# Computational notebook: a three-helix minibinder against an outer membrane insertion C-signal protein

The target was the outer membrane insertion C-signal protein from *Phaeodactylibacter xiamenensis*, possibly a single domain of it.

Target sequence: MRKLILVIVLFTASKSLLSAQTDVSISPFGLLIPAFVGTVEVPVADYIGLEGYLLAIEGGAVANLNGRYYLNPKRGYDGFNIGIFVGGATELGVGPGFTFGYKTVSERGLLFDVGFGIGRSLSDGGLPLPYAKLNFGYRFQKRD

Starting binder sequence: GIAALRAEGKAELIQLVLGGDDDPEFWIEPIEAFAEFVAAHREITAGLPEEEQDEAAEEITEGLLEALEEILERLEEREEEEDQ

Predicted structure:
């Protein structure tokens, strides 16, 4: 079941890359841990982007699918945002959560994306599921 | 208006993280609440001047920060109770 969900997310992201815009980002600060923290976000509706989030570290991983609502965008899909995610982490399980954050995108497409959030695992104990990023990246846009 | 939406959003976030719900539909309800929040925010802010839309976004963000602060405080209280 989870493999099918991942395939659907990747397929949806791929279609959006061909028709609109894609934000790709990584955390240079994660490398100091060391950890990989990377995201891909594509527009899926007015004011709403769908983000795939992956944190990979020795001994574990966090993967989330996060729907982000941009409250008052200025250059499209930027500024303050809130989100609802489903996802999970090694040994913590899977569950829903929420995020909030701020994304800034330059005219050249350089982006800075900060976000925080927390969720709750559906596993026994209801363990908290953390979400955090401090990422830099680039917005690829279709040419019109 | 926006103050009521802020209060509802704050309550929903606290319930999502701290609720002790054994209901198997637990994960569906937050998604529905998020969708309703988005629709309500768009309805309230549609047609407002840009400055008023900025103020509304700030008010919502402040509510989320208050919710996060309350969640963290209650998680700390829960940990202290377990330590006895």
């Amino acid at each position: 079941m989870r493999k099918l969900i991942l395939v659907i997310v990747l397929f949806t992201a791929s279609k959006s890359l061909l028709s609109a815009q894609t934000d790709v980002s990584i955390s240079p600060f994660g490398l100091l841990i060391p950890a990989f923290v990377g995201t891909v976000e594509v527009p899926v509706a007015d004011y709403i982007g769908l983000e795939g989030y992956l944190l990979a570290i020795e001994g574990g991983a966090v993967a989330n699918l996060n729907g982000r609502y941009y409250l008052n965008p200025k250059r499209g899909y930027d500024g303050f945002n809130i989100g609802i995610f489903v996802g999970g982490a090694t040994e913590l399980g899977v569950g829903p959560g929420f995020t909030f954050g701020y994304k800034t995108v330059s005219e050249r497409g350089l982006l800075f994306d900060v976000g925080f959030g927390i969720g709750r695992s559906l596993s026994d104990g209801g363990l908290p599921l953390p979400y955090a990023k401090l990422n830099f990246g680039y917005r690829f846009q279709k040419r019109d | 208006g926006i103050a009521a939406l802020r209060a509802e959003g704050k309550a929903e976030l606290i319930q999502l993280v701290l609720g002790g719900d054994d209901d198997p539909e637990f994960w569906i309800e937050p998604i529905e609440a998020f969708a309703e929040f988005v629709a309500a925010h768009r309805e309230i802010t549609a047609g407002l001047p840009e400055e008023e839309q900025d103020e509304a976004a700030e008010e919502i963000t402040e509510g989320l920060l208050e919710a996060l602060e309350e969640i963290l405080e209650r998680l700390e209280e829960r940990e202290e109770e377990e330590d006895q």

Every structure and every binding outcome described here was computed; none was measured in a laboratory.

## A57V

The first mutant changed Ala57, in the binder's third helix, to valine. In the parent sequence, here the starting design, this small side chain packed against Leu71 in a target loop. The substitution is predicted to be neutral, so Ala57 was kept. Val57 still met Leu71 and also reached Phe80 on a neighboring strand, while the binder's Leu64 lost its contact with Ile82. Valine is larger than alanine but equally apolar, which probably let it fit among these greasy neighbors.

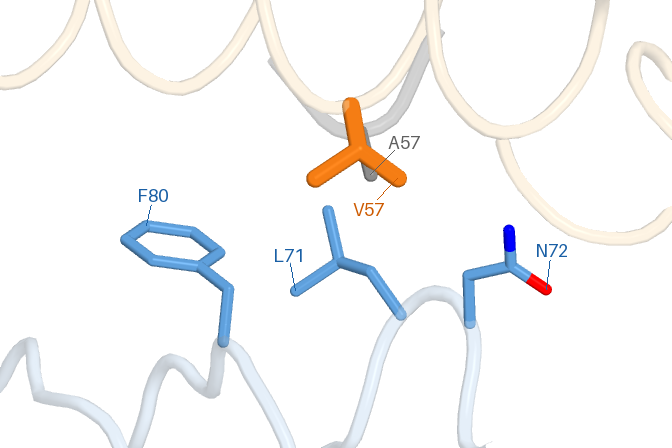
Close-up of A57V, with the old side chain in gray, the new one in orange and the target's Leu71, Asn72 and Phe80 in blue. Throughout, dashed lines are the polar contacts of just the one model drawn; the text counts only contacts that most of the models share.

## A57N

The same position was then changed from alanine to asparagine, again starting from Ala57 and its contact with Leu71. This substitution is predicted to impair binding, and the parent sequence stayed as it was. Asn57 still lay against Leu71, but two binder neighbors in the same helix lost contacts: Ile60 with Leu71, and Leu64 with Ile82. A likely reason is polarity, since an amide gains little beside apolar target side chains, whereas valine had kept the site apolar.

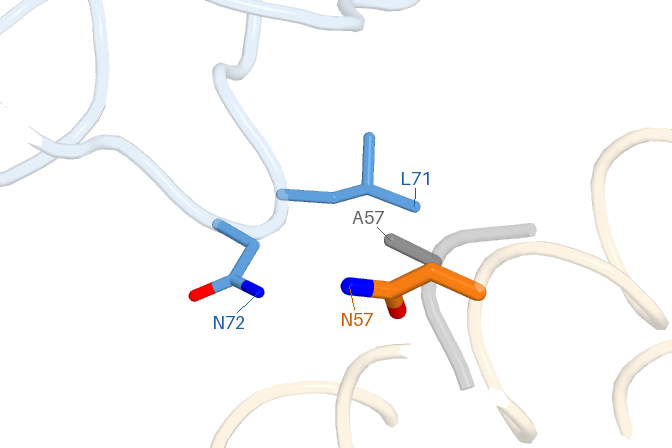
Close-up of A57N, with the target's Leu71 and Asn72.

## L16F

Leu16, in the binder's first helix, packed against Pro96 and Gly97 on a target strand. Here it became phenylalanine. Computed binding stayed about level, and the leucine was retained. Phe16 kept both contacts and added Phe98. Elsewhere, Leu13 reached Phe100, Asp22 formed a salt bridge with the target's Arg120, and Ala57 met Asn72, but the binder's Phe26 let go of Pro96, Arg120 and Leu122. The larger ring probably brought extra apolar contact locally, with the losses at Phe26 perhaps offsetting it.

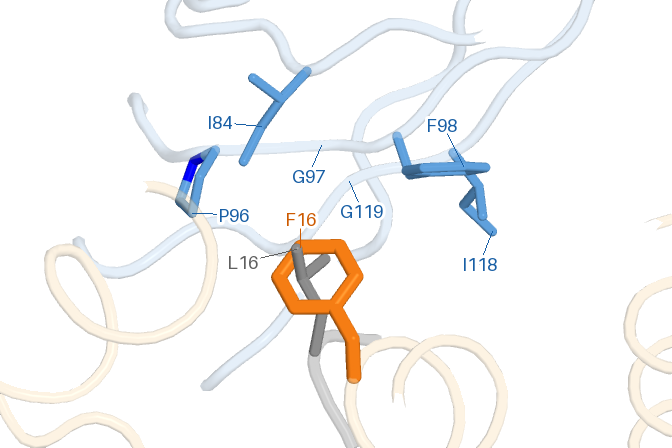
Close-up of L16F, with the target's Ile84, Pro96, Gly97, Phe98, Ile118 and Gly119.

## R42E

Arg42 sits in the binder's second helix. In the parent sequence its side chain packed against Tyr47 and Tyr69, hydrogen-bonded to both, and made a further hydrogen bond to the backbone of Leu71. The mutant carried glutamate instead. This is predicted to destabilize the complex strongly, and Arg42 was kept. The model settled on no reliable placement for the mutant, so there were no new contacts to interpret. The probable cause is the reversal of charge, which put a negative group where a positive one had been.

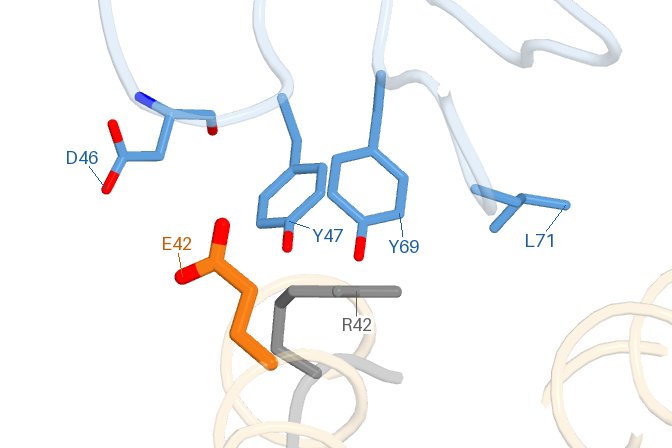
Close-up of R42E, with the target's Asp46, Tyr47, Tyr69 and Leu71.

## L18I

Leu18, near the end of the first helix, only grazed the target's Arg120. It was replaced by isoleucine, a side chain of the same size and character but different branching. The substitution is predicted to be neutral, and the parent sequence went forward unchanged. Ile18 held no lasting contact with the target. Phe26 lost Pro96 and Leu122, and Arg42 no longer packed against Tyr69, though its hydrogen bonds were not listed as lost. Exchanging one apolar side chain for another at the rim of the interface probably mattered little.

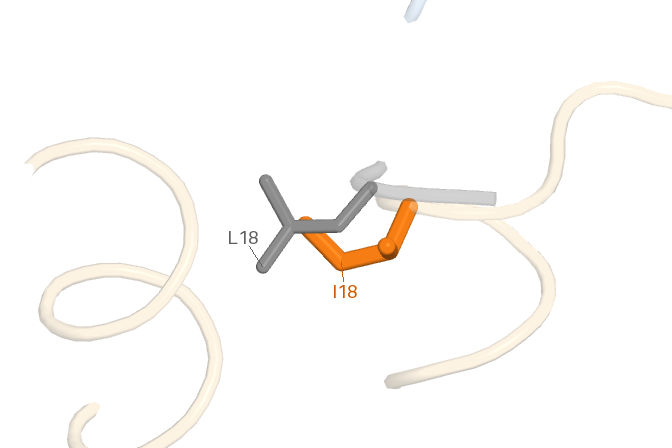
Close-up of L18I, where no target residue is close enough to be drawn.

## H41M

His41, in the second helix, hydrogen-bonded to the target's Tyr69 and packed against both Tyr69 and Leu71. The next mutant put methionine there. Computed binding went down sharply, so histidine was kept. As with R42E, the predicted complex was too uncertain for new contacts to be read. Methionine is apolar and a poor substitute for histidine in hydrogen bonding, so losing the polar link to Tyr69 is a likely reason.

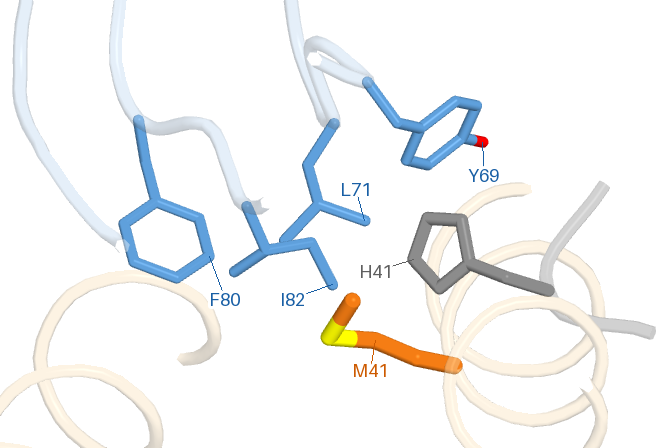
Close-up of H41M, with the target's Tyr69, Leu71, Phe80 and Ile82.

## F34V

Phe34, also in the second helix, lay across Tyr69, Ile82, Gly83 and Ile84 on the target's strands. Valine took its place in this mutant. The substitution is predicted to diminish binding, and Phe34 remained in the parent sequence. Val34 touched only Ile84, and Phe26 lost its contacts with Pro96 and Leu122. The shorter side chain covered less of the target surface, which may have contributed, although the changes at Phe26 make the cause hard to isolate.

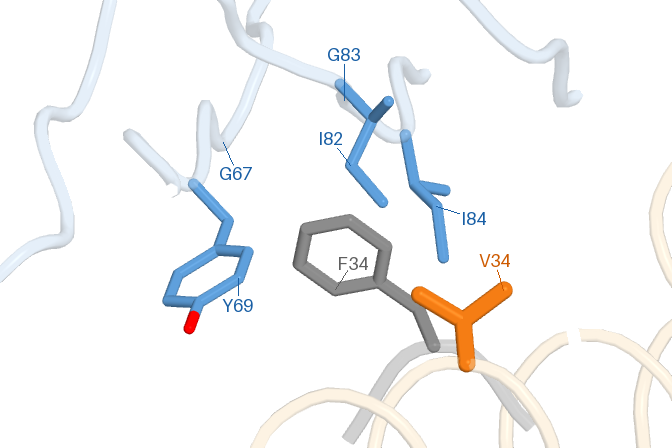
Close-up of F34V, with the target's Gly67, Tyr69, Ile82, Gly83 and Ile84.

## L18K

Position 18 was tried again, this time with lysine in place of the leucine that skimmed Arg120. The mutant is predicted to impair binding, and Leu18 was kept. Lys18 found no stable partner on the target, and the binder's whole pose shifted. Leu13 gained Phe100 and Trp27 gained Gly97 and Arg120, while Leu16 lost Gly97, Val17 lost Ile118 and Phe26 lost Pro96. Placing a positive charge near the target's positively charged Arg120 was probably unfavorable, a problem that isoleucine did not create.

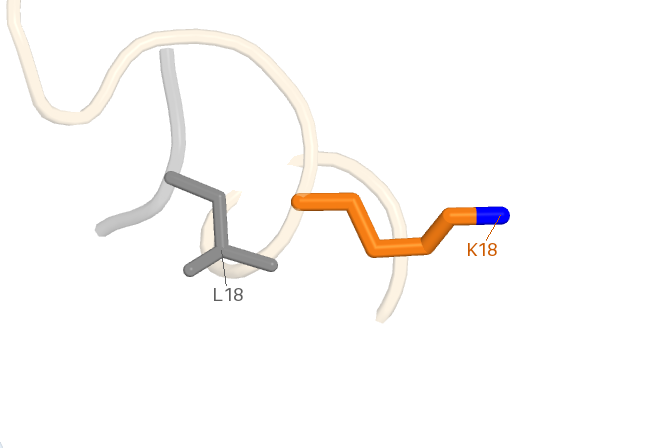
Close-up of L18K, where no target residue is close enough to be drawn.

## R42Q

This mutant returned to Arg42, with its packing and hydrogen bonds to Tyr47 and Tyr69 and its hydrogen bond to the backbone of Leu71, and replaced it with glutamine. The substitution is predicted to improve binding, and Gln42 was carried forward into a new parent sequence. Gln42 itself only brushed the two tyrosines. Elsewhere, Val17 met Gly119, Glu50 hydrogen-bonded to Asn72 and Ala57 reached Phe80, whereas Phe26 lost Pro96, Arg120 and Leu122. The contacts at position 42 became weaker, so they do not explain the gain. One possibility is that a neutral polar side chain suits this site better than a charged one of either sign.

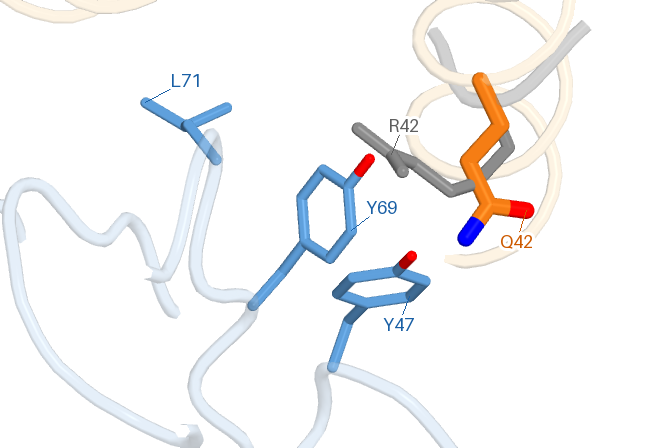
Close-up of R42Q, with the target's Tyr47, Tyr69 and Leu71.

## F34S

With Gln42 in place, Phe34 packed against Gly67, Tyr69, Ile82, Gly83 and Ile84. It was now changed to serine, which is small and polar. This is predicted to be neutral, and phenylalanine stayed. Ser34 just grazed Ile84, while Phe26 regained Pro96 and Leu122 and Thr61 met Phe100. Those contacts may have compensated for the lost ring. Serine gave up even more local contact than valine had, so side-chain size alone cannot account for both results, and the two were tested in different parent sequences.

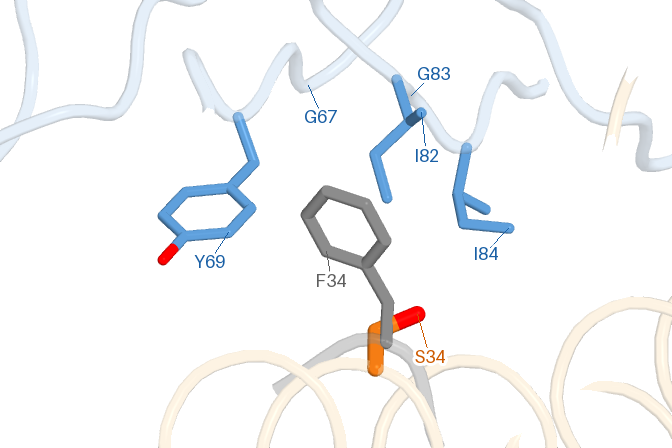
Close-up of F34S, with the target's Gly67, Tyr69, Ile82, Gly83 and Ile84.

## L64F

Leu64, in the third helix, now packed against Ile82, Phe98 and Phe100. The mutant carried phenylalanine, exchanging a branched apolar side chain for an aromatic ring. The substitution is predicted to boost binding, and Phe64 joined Gln42 in the parent sequence. Phe64 touched the same three target residues, and the binder's Thr61 added a contact with Phe100. This nearly unchanged set of contacts gives no clear reason for the gain.

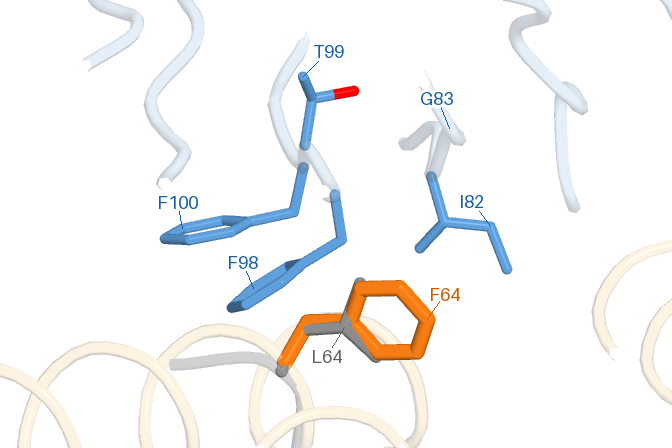
Close-up of L64F, with the target's Ile82, Gly83, Phe98, Thr99 and Phe100.

## T61V

Thr61 lies one helical turn before position 64 and packed against Phe80 and Phe100. Valine, which is similar in size but lacks the hydroxyl group, replaced it. This is predicted to be strongly deleterious, so threonine was kept. The binder moved to a different pose in which Val61 had no lasting target contact. Ile2 touched Asn72, Leu5 touched Ile82 and Arg6 touched Phe80, while Leu16 lost Pro96 and Gly97 and Val17 lost Phe98. The lost hydroxyl is the obvious chemical difference, but Thr61 had no listed hydrogen bond to the target, so the cause remains open.

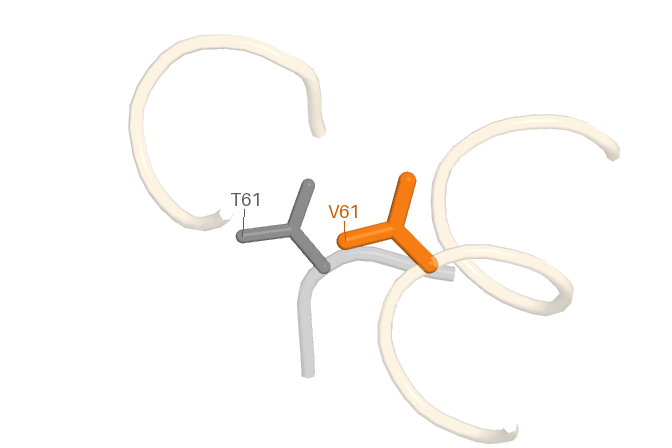
Close-up of T61V, with the old binder laid onto the new pose and no target residue close enough to be drawn.

## L65A

Leu65, the neighbor of Phe64 in the third helix, packed against the target's Phe100. It was cut back to alanine. Computed binding was essentially unchanged, and the parent sequence kept leucine. Ala65 still lay against Phe100, so a small apolar side chain was probably enough to preserve this contact.

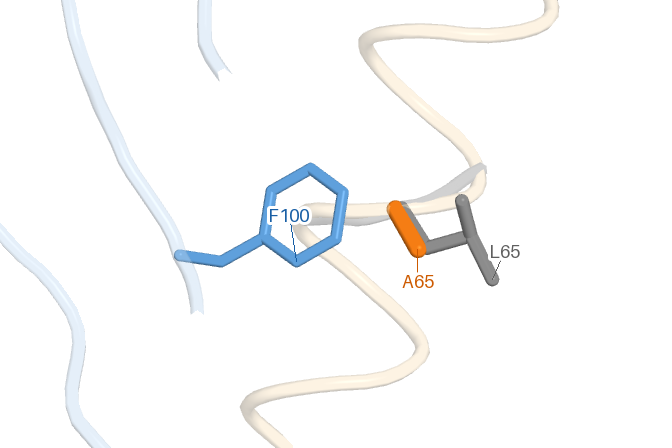
Close-up of L65A, with the target's Phe100.

## P30D

Pro30, in the second helix, made only slight contact with Ile84. The mutant placed aspartate there, adding a negative charge. The substitution is predicted to be neutral, and proline was retained. Asp30 lightly touched Ile84 and Pro96. With so little contact before or after, the site probably contributes little to binding.

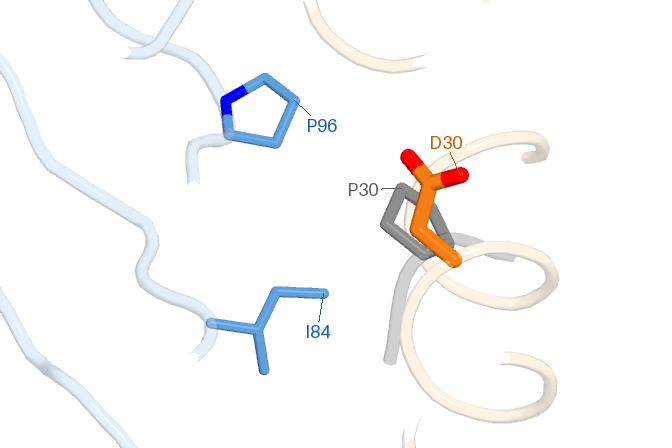
Close-up of P30D, with the target's Ile84 and Pro96.

## P30A

Alanine was then tried at the same position, again replacing a proline that merely skimmed Ile84. This too is predicted to be neutral, and Pro30 stayed. Ala30 made the same faint contact. An apolar and a charged replacement thus gave similar results, consistent with a site at the margin of the interface.

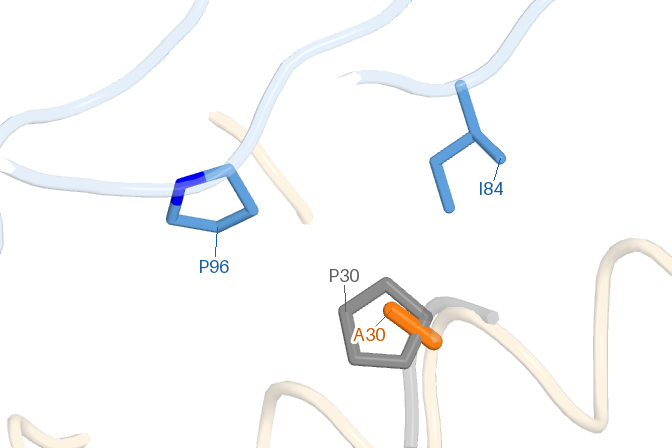
Close-up of P30A, with the target's Ile84 and Pro96.

## E50D

Glu50, in the third helix, hydrogen-bonded to Asn72 and formed a salt bridge with Lys74, both in a target loop. Aspartate, with the same charge on a shorter side chain, took its place. Computed binding held steady, and glutamate was kept. Asp50 preserved both interactions, and the binder's Gln53 also packed against Asn72. Keeping the negative charge opposite Lys74 probably explains why the change was tolerated.

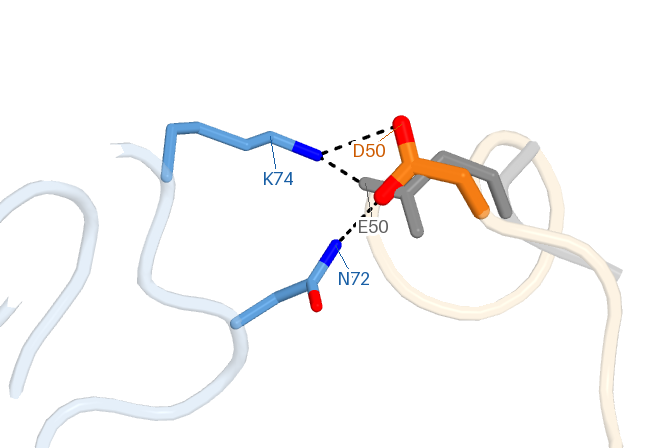
Close-up of E50D, with the target's Asn72 and Lys74.

## E36R

Glu36, in the second helix, had no lasting contact with the target. Arginine replaced it, reversing the charge. The mutant is predicted to be neutral, and the parent sequence was unchanged. Arg36 likewise found no stable target partner, so the new charge was probably too remote to matter much.

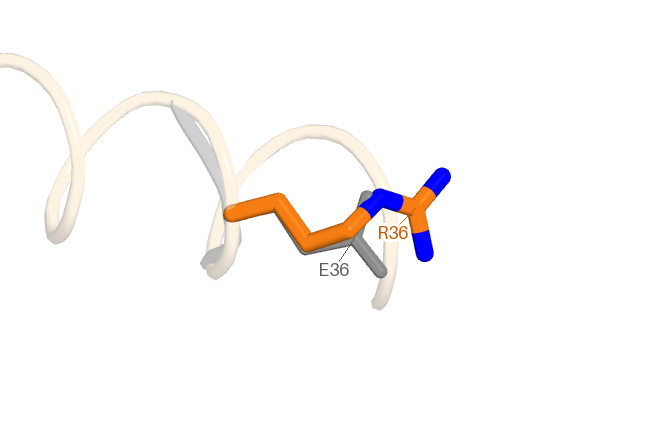
Close-up of E36R, where no target residue is close enough to be drawn.

## F64A

Phe64, carried forward earlier, packed against Ile82, Phe98 and Phe100. This mutant reduced it to alanine. The substitution is predicted to be neutral, and Phe64 was retained. Ala64 touched only Phe100, and the binder's Phe37 moved its contact from Ile82 to Tyr69. Alanine is much smaller than phenylalanine, yet the lost contacts brought no predicted penalty, so the earlier gain cannot simply be credited to the ring's reach.

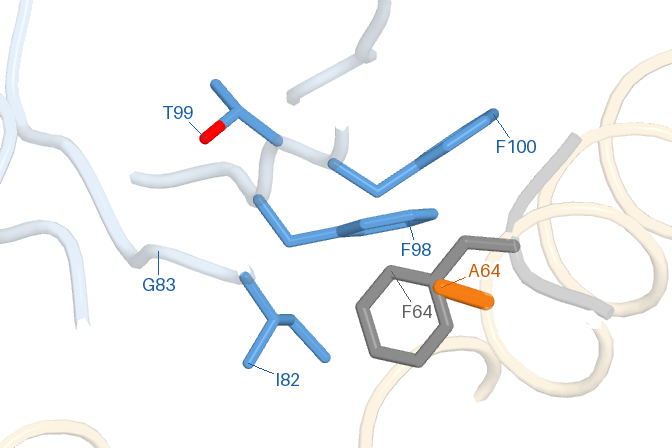
Close-up of F64A, with the target's Ile82, Gly83, Phe98, Thr99 and Phe100.

## The overall best design

The best sequence combined R42Q and L64F, and its binding is predicted to be far better than that of the starting design.

Final binder sequence: GIAALRAEGKAELIQLVLGGDDDPEFWIEPIEAFAEFVAAHQEITAGLPEEEQDEAAEEITEGFLEALEEILERLEEREEEEDQ

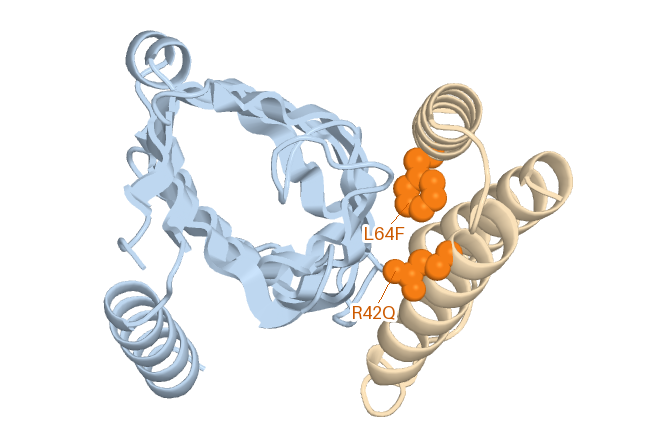
The whole final complex, with the target in pale blue, the binder in pale orange and the side chains that differ from the start as orange spheres.

## What this target wants from a binder

The modelled interface centers on an apolar strand surface formed by the target's Ile82, Phe98, Phe100 and Ile118. The final binder covers it with Leu13, Val17, Phe37, Phe64, Leu65, Leu68 and Ile71. The predictions favor apolar side chains here, but not bulk at every position: alanine was tolerated at 65, and at 64 phenylalanine outperformed leucine while alanine matched phenylalanine. Position 57, beside Leu71 and Phe80, accepted alanine or valine, but asparagine was predicted to be worse.

Around Tyr69, polar detail matters more. The predictions favor keeping His41, which hydrogen-bonds to that tyrosine, and avoiding methionine there. At position 42 they favor neutral glutamine over arginine and weigh heavily against glutamate. Thr61 also looks worth keeping, since even the similarly sized valine was predicted to be strongly harmful, for reasons the contacts do not settle.

At the loop containing Asn72 and Lys74, an acidic side chain at position 50 is favored, and either length served. Asp54 also bridges to Lys74, though it was never varied. Near Arg120, the predictions advise against lysine at position 18, where leucine and isoleucine were equivalent.

Position 34 remains uncertain: valine was predicted to be worse in the starting sequence, while serine was neutral once Gln42 was present. Positions 30 and 36 tolerated every change tried, including changes of charge, and so offer freedom for adjusting other properties of the binder.